User: A tryptophan stands out in this site on a bacterial integron cassette protein. How does this nanobody meet it?

Target: MKSKKNGKNTLKVEVQNISRHGFWLFVKDKEYFLTFKQFPWFKEAKVSEIQNVQLNHEHHINWPSLDIDLELEALEKPEKYPMFYK

Starting nanobody: QVQLVESGGGLVQAGGSLRLSCTASGYSFEKLPMAWYRQAPGKERELVAAIDPDGGTNYADSVKGRFTISRDNTKNTVSLQMDSLKPEDTAVYYCNALLRDFEKKMLRVFWGQGTQVTVSS

Here is the predicted structure of the unmutated complex.
């Protein structure tokens, strides 16, 4: 696990601003909003489980406590993958 | 893992037709959303056509009425029938699959190697 308790993870990944609709994910210097509609696995998860996130090999975002694994490419340009974002 | 192999590209005169094929292996093909993208020199890769597992389709405005995407689940094949071809259709065409596995909580993107389509005036 590369995430730090105090949010010192400037080269990795961090979850912020969890709301009823989703949460913000920071990957290096970019931000993405992940909705519970698109990613229903997070909706009933504990905050601590959602915040327990890591970036593997610059390409995969992994939540070990939830067994979720998302390829970063799929998040960067939602219009590029319209069948996923319906 | 999913492997995608494209075929059917080539050189064709404007107004002609071409049929691209993409064979998928390594996953339950009938559950995969599939798509064709293209990339012309100096341009970004763009969506051409997509087909979901139940047969729903989506087309870029520039190809509607000329291109038809289809799938054959018995052959694990997605095809793009390209009619009334224009020089601006010249590009490398890429097969794409999006693996969205709810049980394994996994999202993956797969690309084929690309096949060249060249439409001469």
């Amino acid at each position: 696990m590369k995430s730090k308790k105090n949010g010192k993870n400037t080269l990795k990944v961090e979850v912020q601003n969890i709301s009823r609709h989703g949460f913000w994910l920071f990957v290096k210097d970019k931000e993405y909003f992940l909705t519970f509609k698109q990613f229903p696995w997070f909706k009933e998860a504990k905050v601590s489980e959602i915040q327990n996130v890591q970036l593997n090999h610059e390409h995969h975002i992994n939540w070990p406590s939830l067994d979720i694994d998302l390829e970063l490419e799929a998040l960067e340009k939602p219009e590029k993958y319209p069948m996923f974002y319906k | 893992q999913v492997q995608l192999v494209e075929s059917g590209g080539g050189l064709v005169q404007a107004g002609g037709s071409l049929r691209l094929s993409c064979t998928a292996s390594g996953y339950s093909f009938e559950k995969l959303p599939m798509a064709w993208y293209r990339q012309a020199p100096g341009k970004e890769r763009e969506l051409v056509a997509a087909i979901d597992p139940d047969g729903g389709t989506n087309y870029a405005d520039s190809v509607k009425g000329r291109f038809t995407i289809s799938r054959d689940n018995t052959k694990n094949t997605v095809s793009l029938q390209m009619d009334s071809l224009k020089p601006e259709d010249t590009a490398v065409y890429y097969c794409n699959a999006l693996l969205r596995d709810f049980e394994k909580k996994m999202l993956r993107v797969f690309w084929g190697q690309g096949t060249q389509v060249t439409v001469s005036s």

Expert: All structures and outcomes here are computed, and none comes from an experiment. Residues are numbered sequentially along each chain, not by an antibody scheme.

The tryptophan is the target's W41, contacted by F102 and K105 in the binder's CDR3 loop. That loop goes on to form backbone hydrogen bonds with the target's D69 and E71, which lie on an acidic strand. The binder's framework and other loops meet the target's stretch from K77 to F84.

User: What does the mutation F102Y do to the binder?

Expert: F102 rests against the target's P40 and W41, and its backbone hydrogen-bonds to W41. Predicted binding is essentially unchanged, so the starting design stays. Tyrosine makes the same contacts, and its hydroxyl appears to add little.

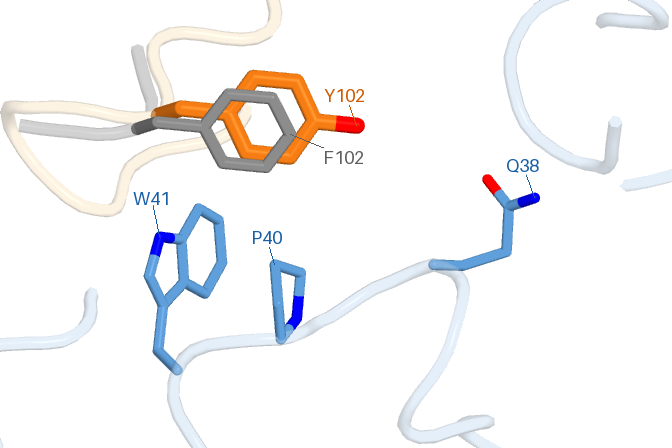
F102Y beside the target's Q38, P40 and W41, with the old side chain gray, the new one orange and target residues blue. Here and below, any dashes link polar atoms that lie close in one sampled model; some don't hold up in repeat predictions, and the text doesn't count them.

User: And N96M+R100G+F102L+R108I?

Expert: Besides F102, this replaces N96, which grazes the target's Y81; R100, which lies against its F84 and hydrogen-bonds to that backbone; and R108, which contacts its H60 and E71 and forms a salt bridge with D69. The set is predicted to weaken binding greatly. No reliable pose emerges. Losing both arginines' polar contacts may matter, as may a floppier loop with glycine, but the effects cannot be separated.

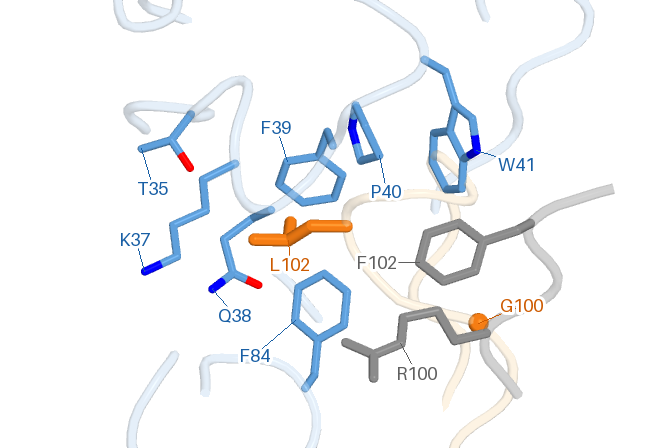
F102L and R100G, laid onto the earlier pose, near the target's F39, P40, W41 and F84.

User: What about F102V alone?

Expert: This removes the ring that lies against the target's P40 and W41. The calculation rates it about level with the start, which is kept. Valine loses the side-chain contacts but retains the backbone hydrogen bond to W41, suggesting that the main chain matters more here than the ring.

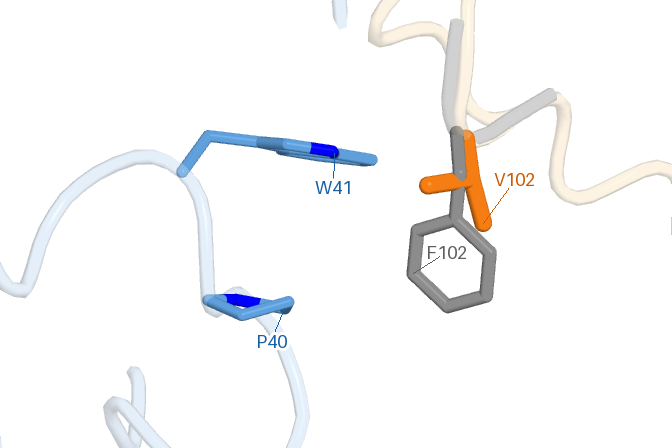
F102V with the target's P40 and W41.

User: How does N96H fare?

Expert: N96 only brushes the target's Y81. The predicted effect is neutral, and the mutation is not adopted. Histidine finds no lasting partner, and the binder's Y37 loses its hold on the target's K80, apparently at little cost.

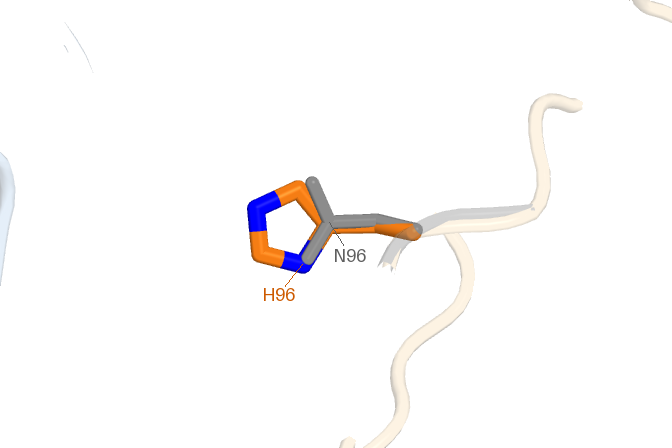
N96H, with the old binder laid onto the new pose and no target residue near enough to draw.

User: What happens with V109D?

Expert: V109 sits against the target's A74 and Y81, with a backbone hydrogen bond to E71. The aspartate design is expected to be a weaker binder. Its placement is uncertain, but a negative charge so near the target's E71 and E73 is probably repelled.

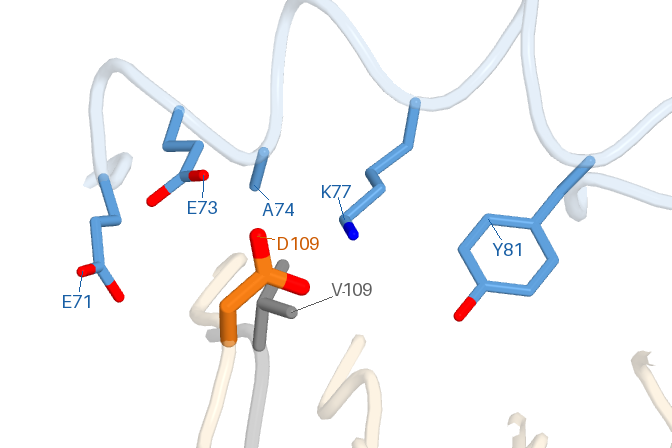
V109D among the target's E71, E73, A74, K77 and Y81.

User: How about G56L+L98V+D101Y+L107R?

Expert: G56 and D101 lie just within reach of the target's M83 and W41, respectively. L98 contacts its F84, and L107 nestles among its L70, A74 and F84 while pairing with the backbone of D69 and E71. The calculation strongly disfavors this design and cannot place it with confidence. Arginine in nonpolar surroundings is one suspect, though any of the mutations could contribute.

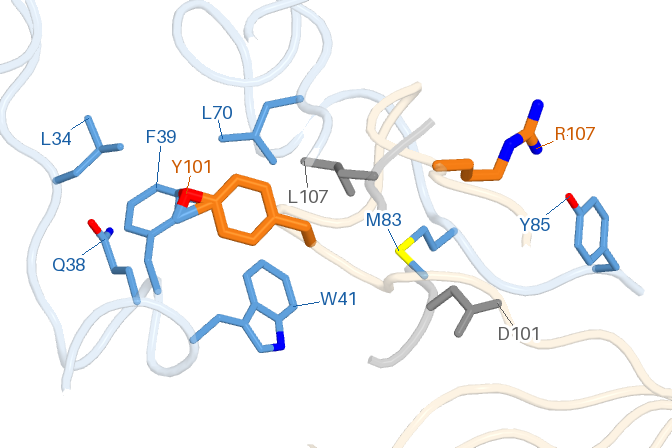
L107R and D101Y near the target's F39, W41, L70 and M83.

User: And L107K by itself?

Expert: The leucine occupies the hydrophobic patch formed by the target's L70, A74 and F84. Lysine is predicted to weaken binding. There is no dependable pose to inspect, but burying a charge is costly, and the nearby acidic residues seem not to compensate.

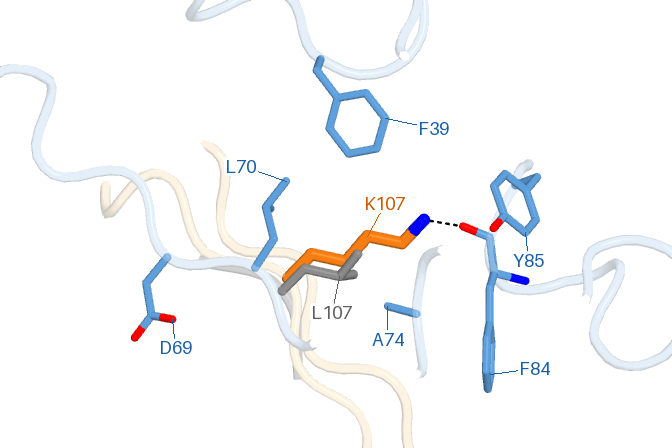
L107K with the target's F39, D69, L70, A74 and F84.

User: What of A50L+L98D+L107F+R108G?

Expert: A50 touches the target's M83, L98 its F84, L107 its hydrophobic patch and R108 its acidic strand. The predicted effect is strongly negative, and no clear binding arrangement is found. Aspartate beside a nonpolar ring and glycine in a segment that pairs with the target's strand are plausible liabilities, but neither is isolated.

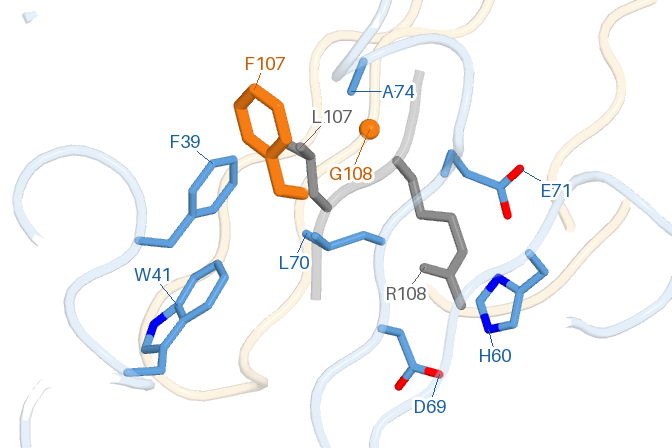
L107F and R108G near the target's F39, H60, D69, L70 and E71.

User: What does N58V+F102Y+R108S+V109T do?

Expert: N58 has no steady partner. F102 meets the target's P40 and W41, R108 forms the salt bridge to its D69, and V109 lies against its A74 and Y81. This combination is predicted to strengthen binding and becomes the best design so far, with all four mutations carried forward.

V58 still has no steady partner, Y102 keeps the old contacts, and S108 gives up the salt bridge. T109 keeps the backbone bond to the target's E71 and now touches E73 and A74. A small, uncharged polar residue may suit that acidic edge, but no single mutation can be credited.

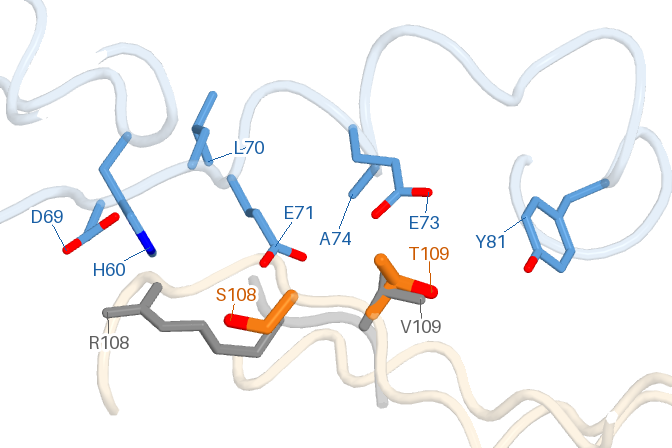
V109T and R108S beside the target's D69, E71, E73, A74 and Y81.

User: On that background, what about D101V?

Expert: D101 makes only glancing contact with the target's W41. The valine design is expected to be a much weaker binder, and it has no trustworthy pose. Contacts with the target do not explain this.

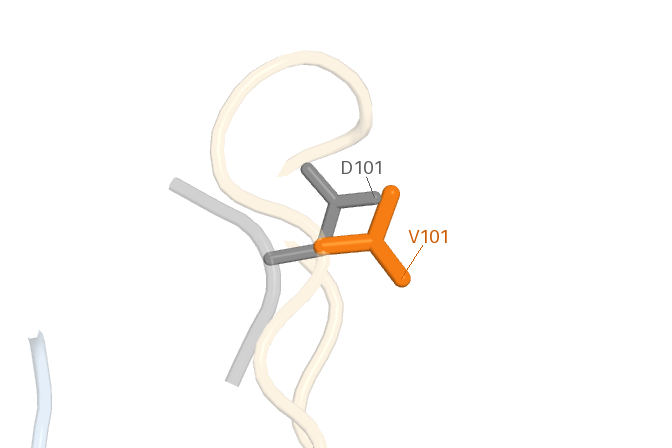
D101V, with no target residue close enough to show.

User: And D101A?

Expert: The same aspartate at the fringe of the target's W41 now gives way to a smaller residue. This too is heavily disfavored by the calculation, again without a settled pose. Valine's branching therefore seems an insufficient explanation. The aspartate may help shape the CDR3 turn, perhaps through hydrogen bonds within the binder.

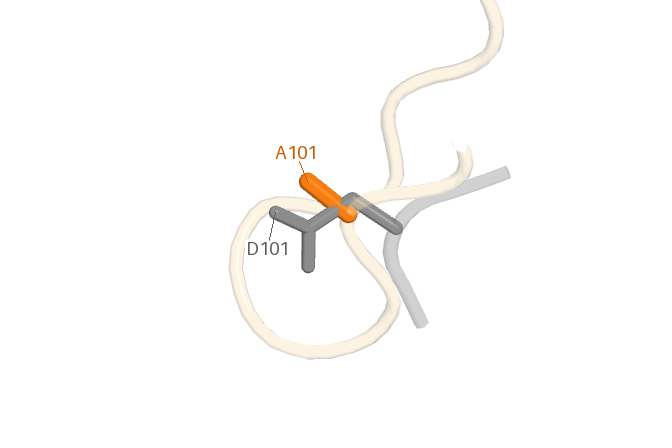
D101A, drawn without target residues because none is near enough.

User: How does K105M compare?

Expert: K105 runs along the target's W41, D67 and I68, hydrogen-bonds to the backbone of L66 and pairs its own backbone with D69. The predicted effect is negative. Methionine keeps only the W41 contact, and the pose shifts: the binder's Y102 loses its bond to W41, and its E44 approaches the target's like-charged E73. Lysine's amino group, which methionine lacks, probably helps hold the loop in place.

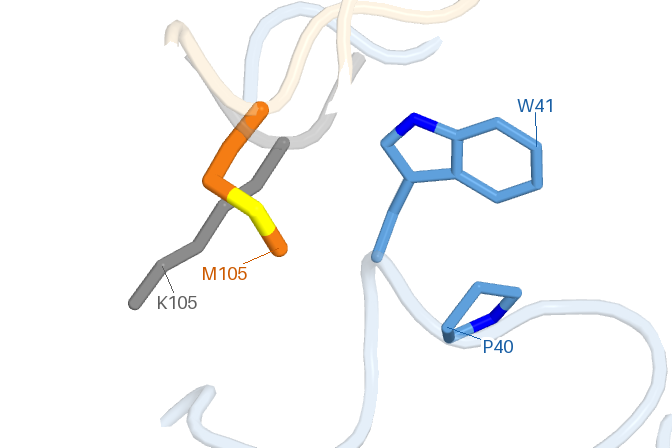
K105M by the target's P40 and W41, with the old binder laid onto the new pose.

User: What about V58S+D101Y+L107I+T109S?

Expert: V58 has no regular contact, and D101 skims the target's W41. L107 now sits among its F39, L70 and A74, and T109 against its E73 and A74. Binding is predicted to weaken sharply, with no credible pose. Losing D101 could be enough, given the single mutations there, so this says little about the other three.

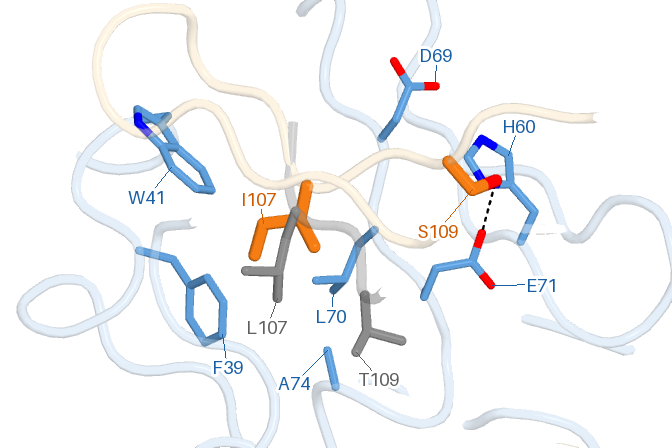
L107I and T109S near the target's F39, L70, E71 and A74.

User: And R100L?

Expert: In the best design so far, R100 hydrogen-bonds to the backbone of the target's Q38 and leans on its Y85. The leucine design is expected to be a stronger binder and takes over as the best so far. L100 settles against the target's F39 and W41, and the binder's L107 gains contact with the target's L75. Covering those aromatic rings with a compact hydrophobic side chain is probably worth more than the lost hydrogen bond.

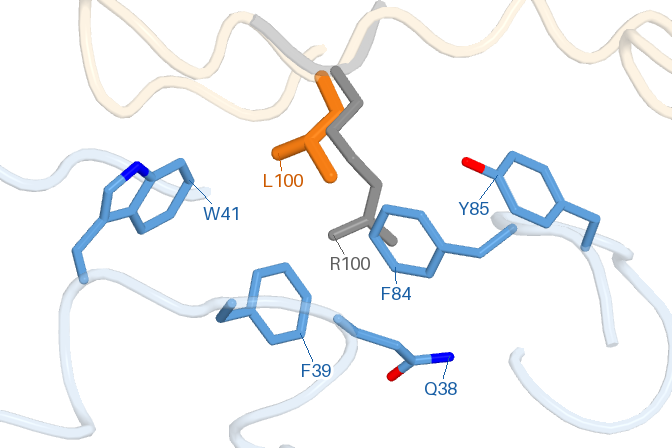
R100L with the target's Q38, F39, W41, F84 and Y85.

User: What does P33E+D54I+K104D+T109Y do?

Expert: P33 contacts the target's M83, D54 and K104 just graze its K86 and D67, respectively, and T109 meets its E71 and E73. The calculation disfavors the set, so it is dropped. The binder's E33 gains hydrogen bonds to the backbone of the target's M83 and F84, and Y109 keeps the bond to E71, while I54 has no lasting partner and L98 loses the target's A74. Placing D104 near the target's D67 may be a cost, but the contacts give no clear explanation.

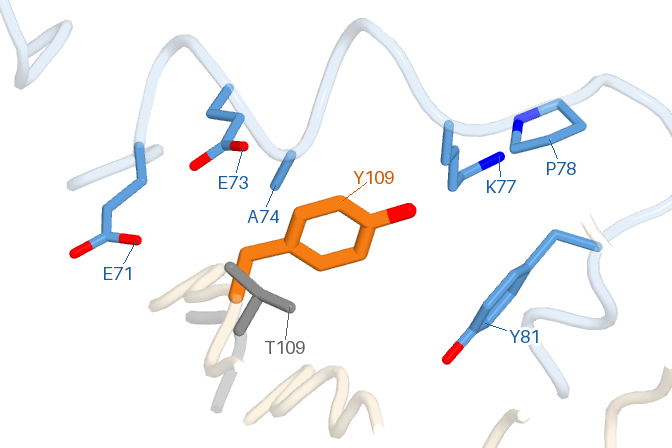
T109Y beside the target's E71, E73, A74, K77 and Y81.

User: What about S108R?

Expert: S108 has only a faint contact with the target's E71. Restoring the original arginine is predicted to strengthen binding, making this the best design so far. R108 lies against the target's H60 and E71 and regains both the salt bridge to D69 and the hydrogen bond to its backbone. A long, positive side chain likely suits this acidic surface, which suggests that the earlier four-mutation design gained despite R108S.

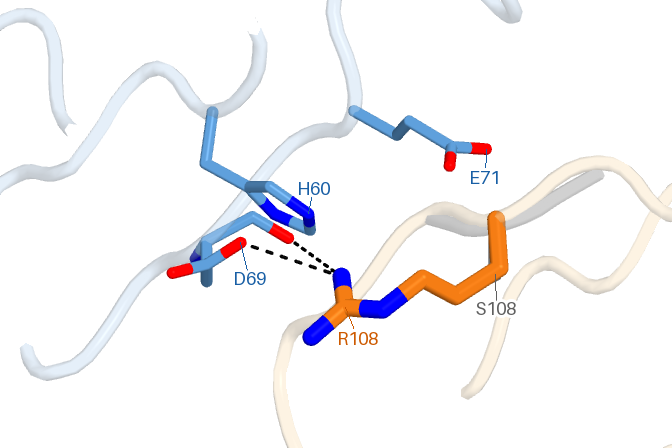
S108R with the target's H60, D69 and E71.

User: And L98M+L107Y+R108Y+T109S?

Expert: L98 now touches the target's A74, and L107 fits among its F39, L70, A74 and L75. R108 forms the salt bridge to its D69, while T109 contacts its E73 and A74 and hydrogen-bonds to E71 and K77. The predicted effect is large and negative. The backbone pairing survives and M98 adds contacts, but Y107 loses the target's L70, Y108 replaces the salt bridge with a hydrogen bond, and S109 no longer rests on E73 and A74. A poorer fit and lost charge pairing may share the blame.

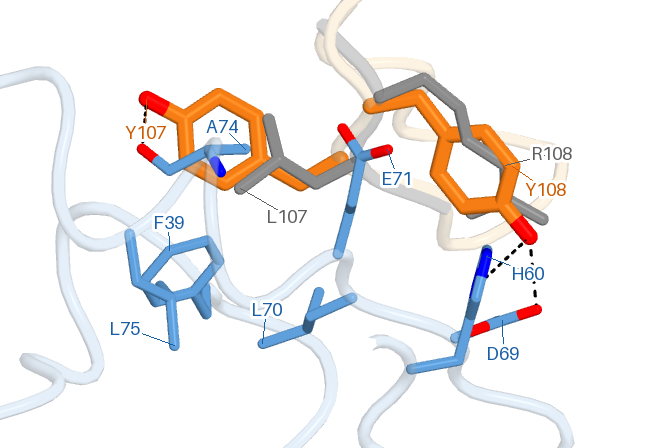
L107Y and R108Y near the target's F39, H60, D69, L70 and L75.

User: How does D52Q+L98Y+K105T+M106Y fare?

Expert: D52 lightly touches the target's M83, and M106 its W41, D69 and L70. L98 meets its A74, and K105 spans its W41 and L66 through D69. This design is expected to be a far weaker binder, and its pose is unresolved. Losing K105 fits the methionine result, though the added tyrosines might also crowd the interface.

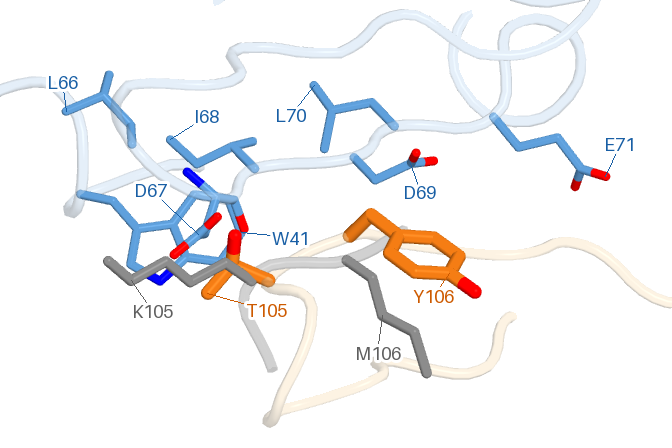
K105T and M106Y, laid onto the earlier pose, near the target's W41 and L66 through E71.

User: Which design is best overall?

Expert: The one carrying N58V+R100L+F102Y+V109T, with R108 restored. It is predicted to bind far more strongly than the start, and its interface is modelled with confidence.

Final nanobody: QVQLVESGGGLVQAGGSLRLSCTASGYSFEKLPMAWYRQAPGKERELVAAIDPDGGTVYADSVKGRFTISRDNTKNTVSLQMDSLKPEDTAVYYCNALLLDYEKKMLRTFWGQGTQVTVSS

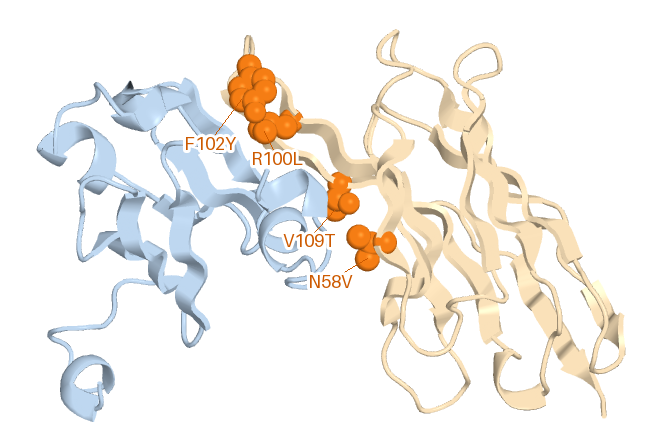
The final complex, with the target pale blue, the binder pale orange and side chains that differ from the start as orange spheres.

User: So what does this target want from a binder?

Expert: The predictions favor a CDR3 that pairs its backbone with the target's D69 and E71 through binder positions 105, 107 and 109. Along that segment they favor lysine at 105 reaching the target's L66 backbone, leucine at 107 among its F39, L70, A74 and L75, and arginine at 108 beside its D69. Position 109 accommodates a small uncharged residue such as threonine.

Around the target's W41, they favor leucine over arginine at binder position 100, while 102 tolerates phenylalanine, tyrosine or valine, each keeping the backbone bond. The binder's A35, Y37 and L47 complete the modelled interface against the target's Y81.

The predictions argue against a charged side chain at binder position 107, an acidic one at 109, and removing the positive charge at 105 or 108. They also favor keeping D101, even though it hardly meets the target.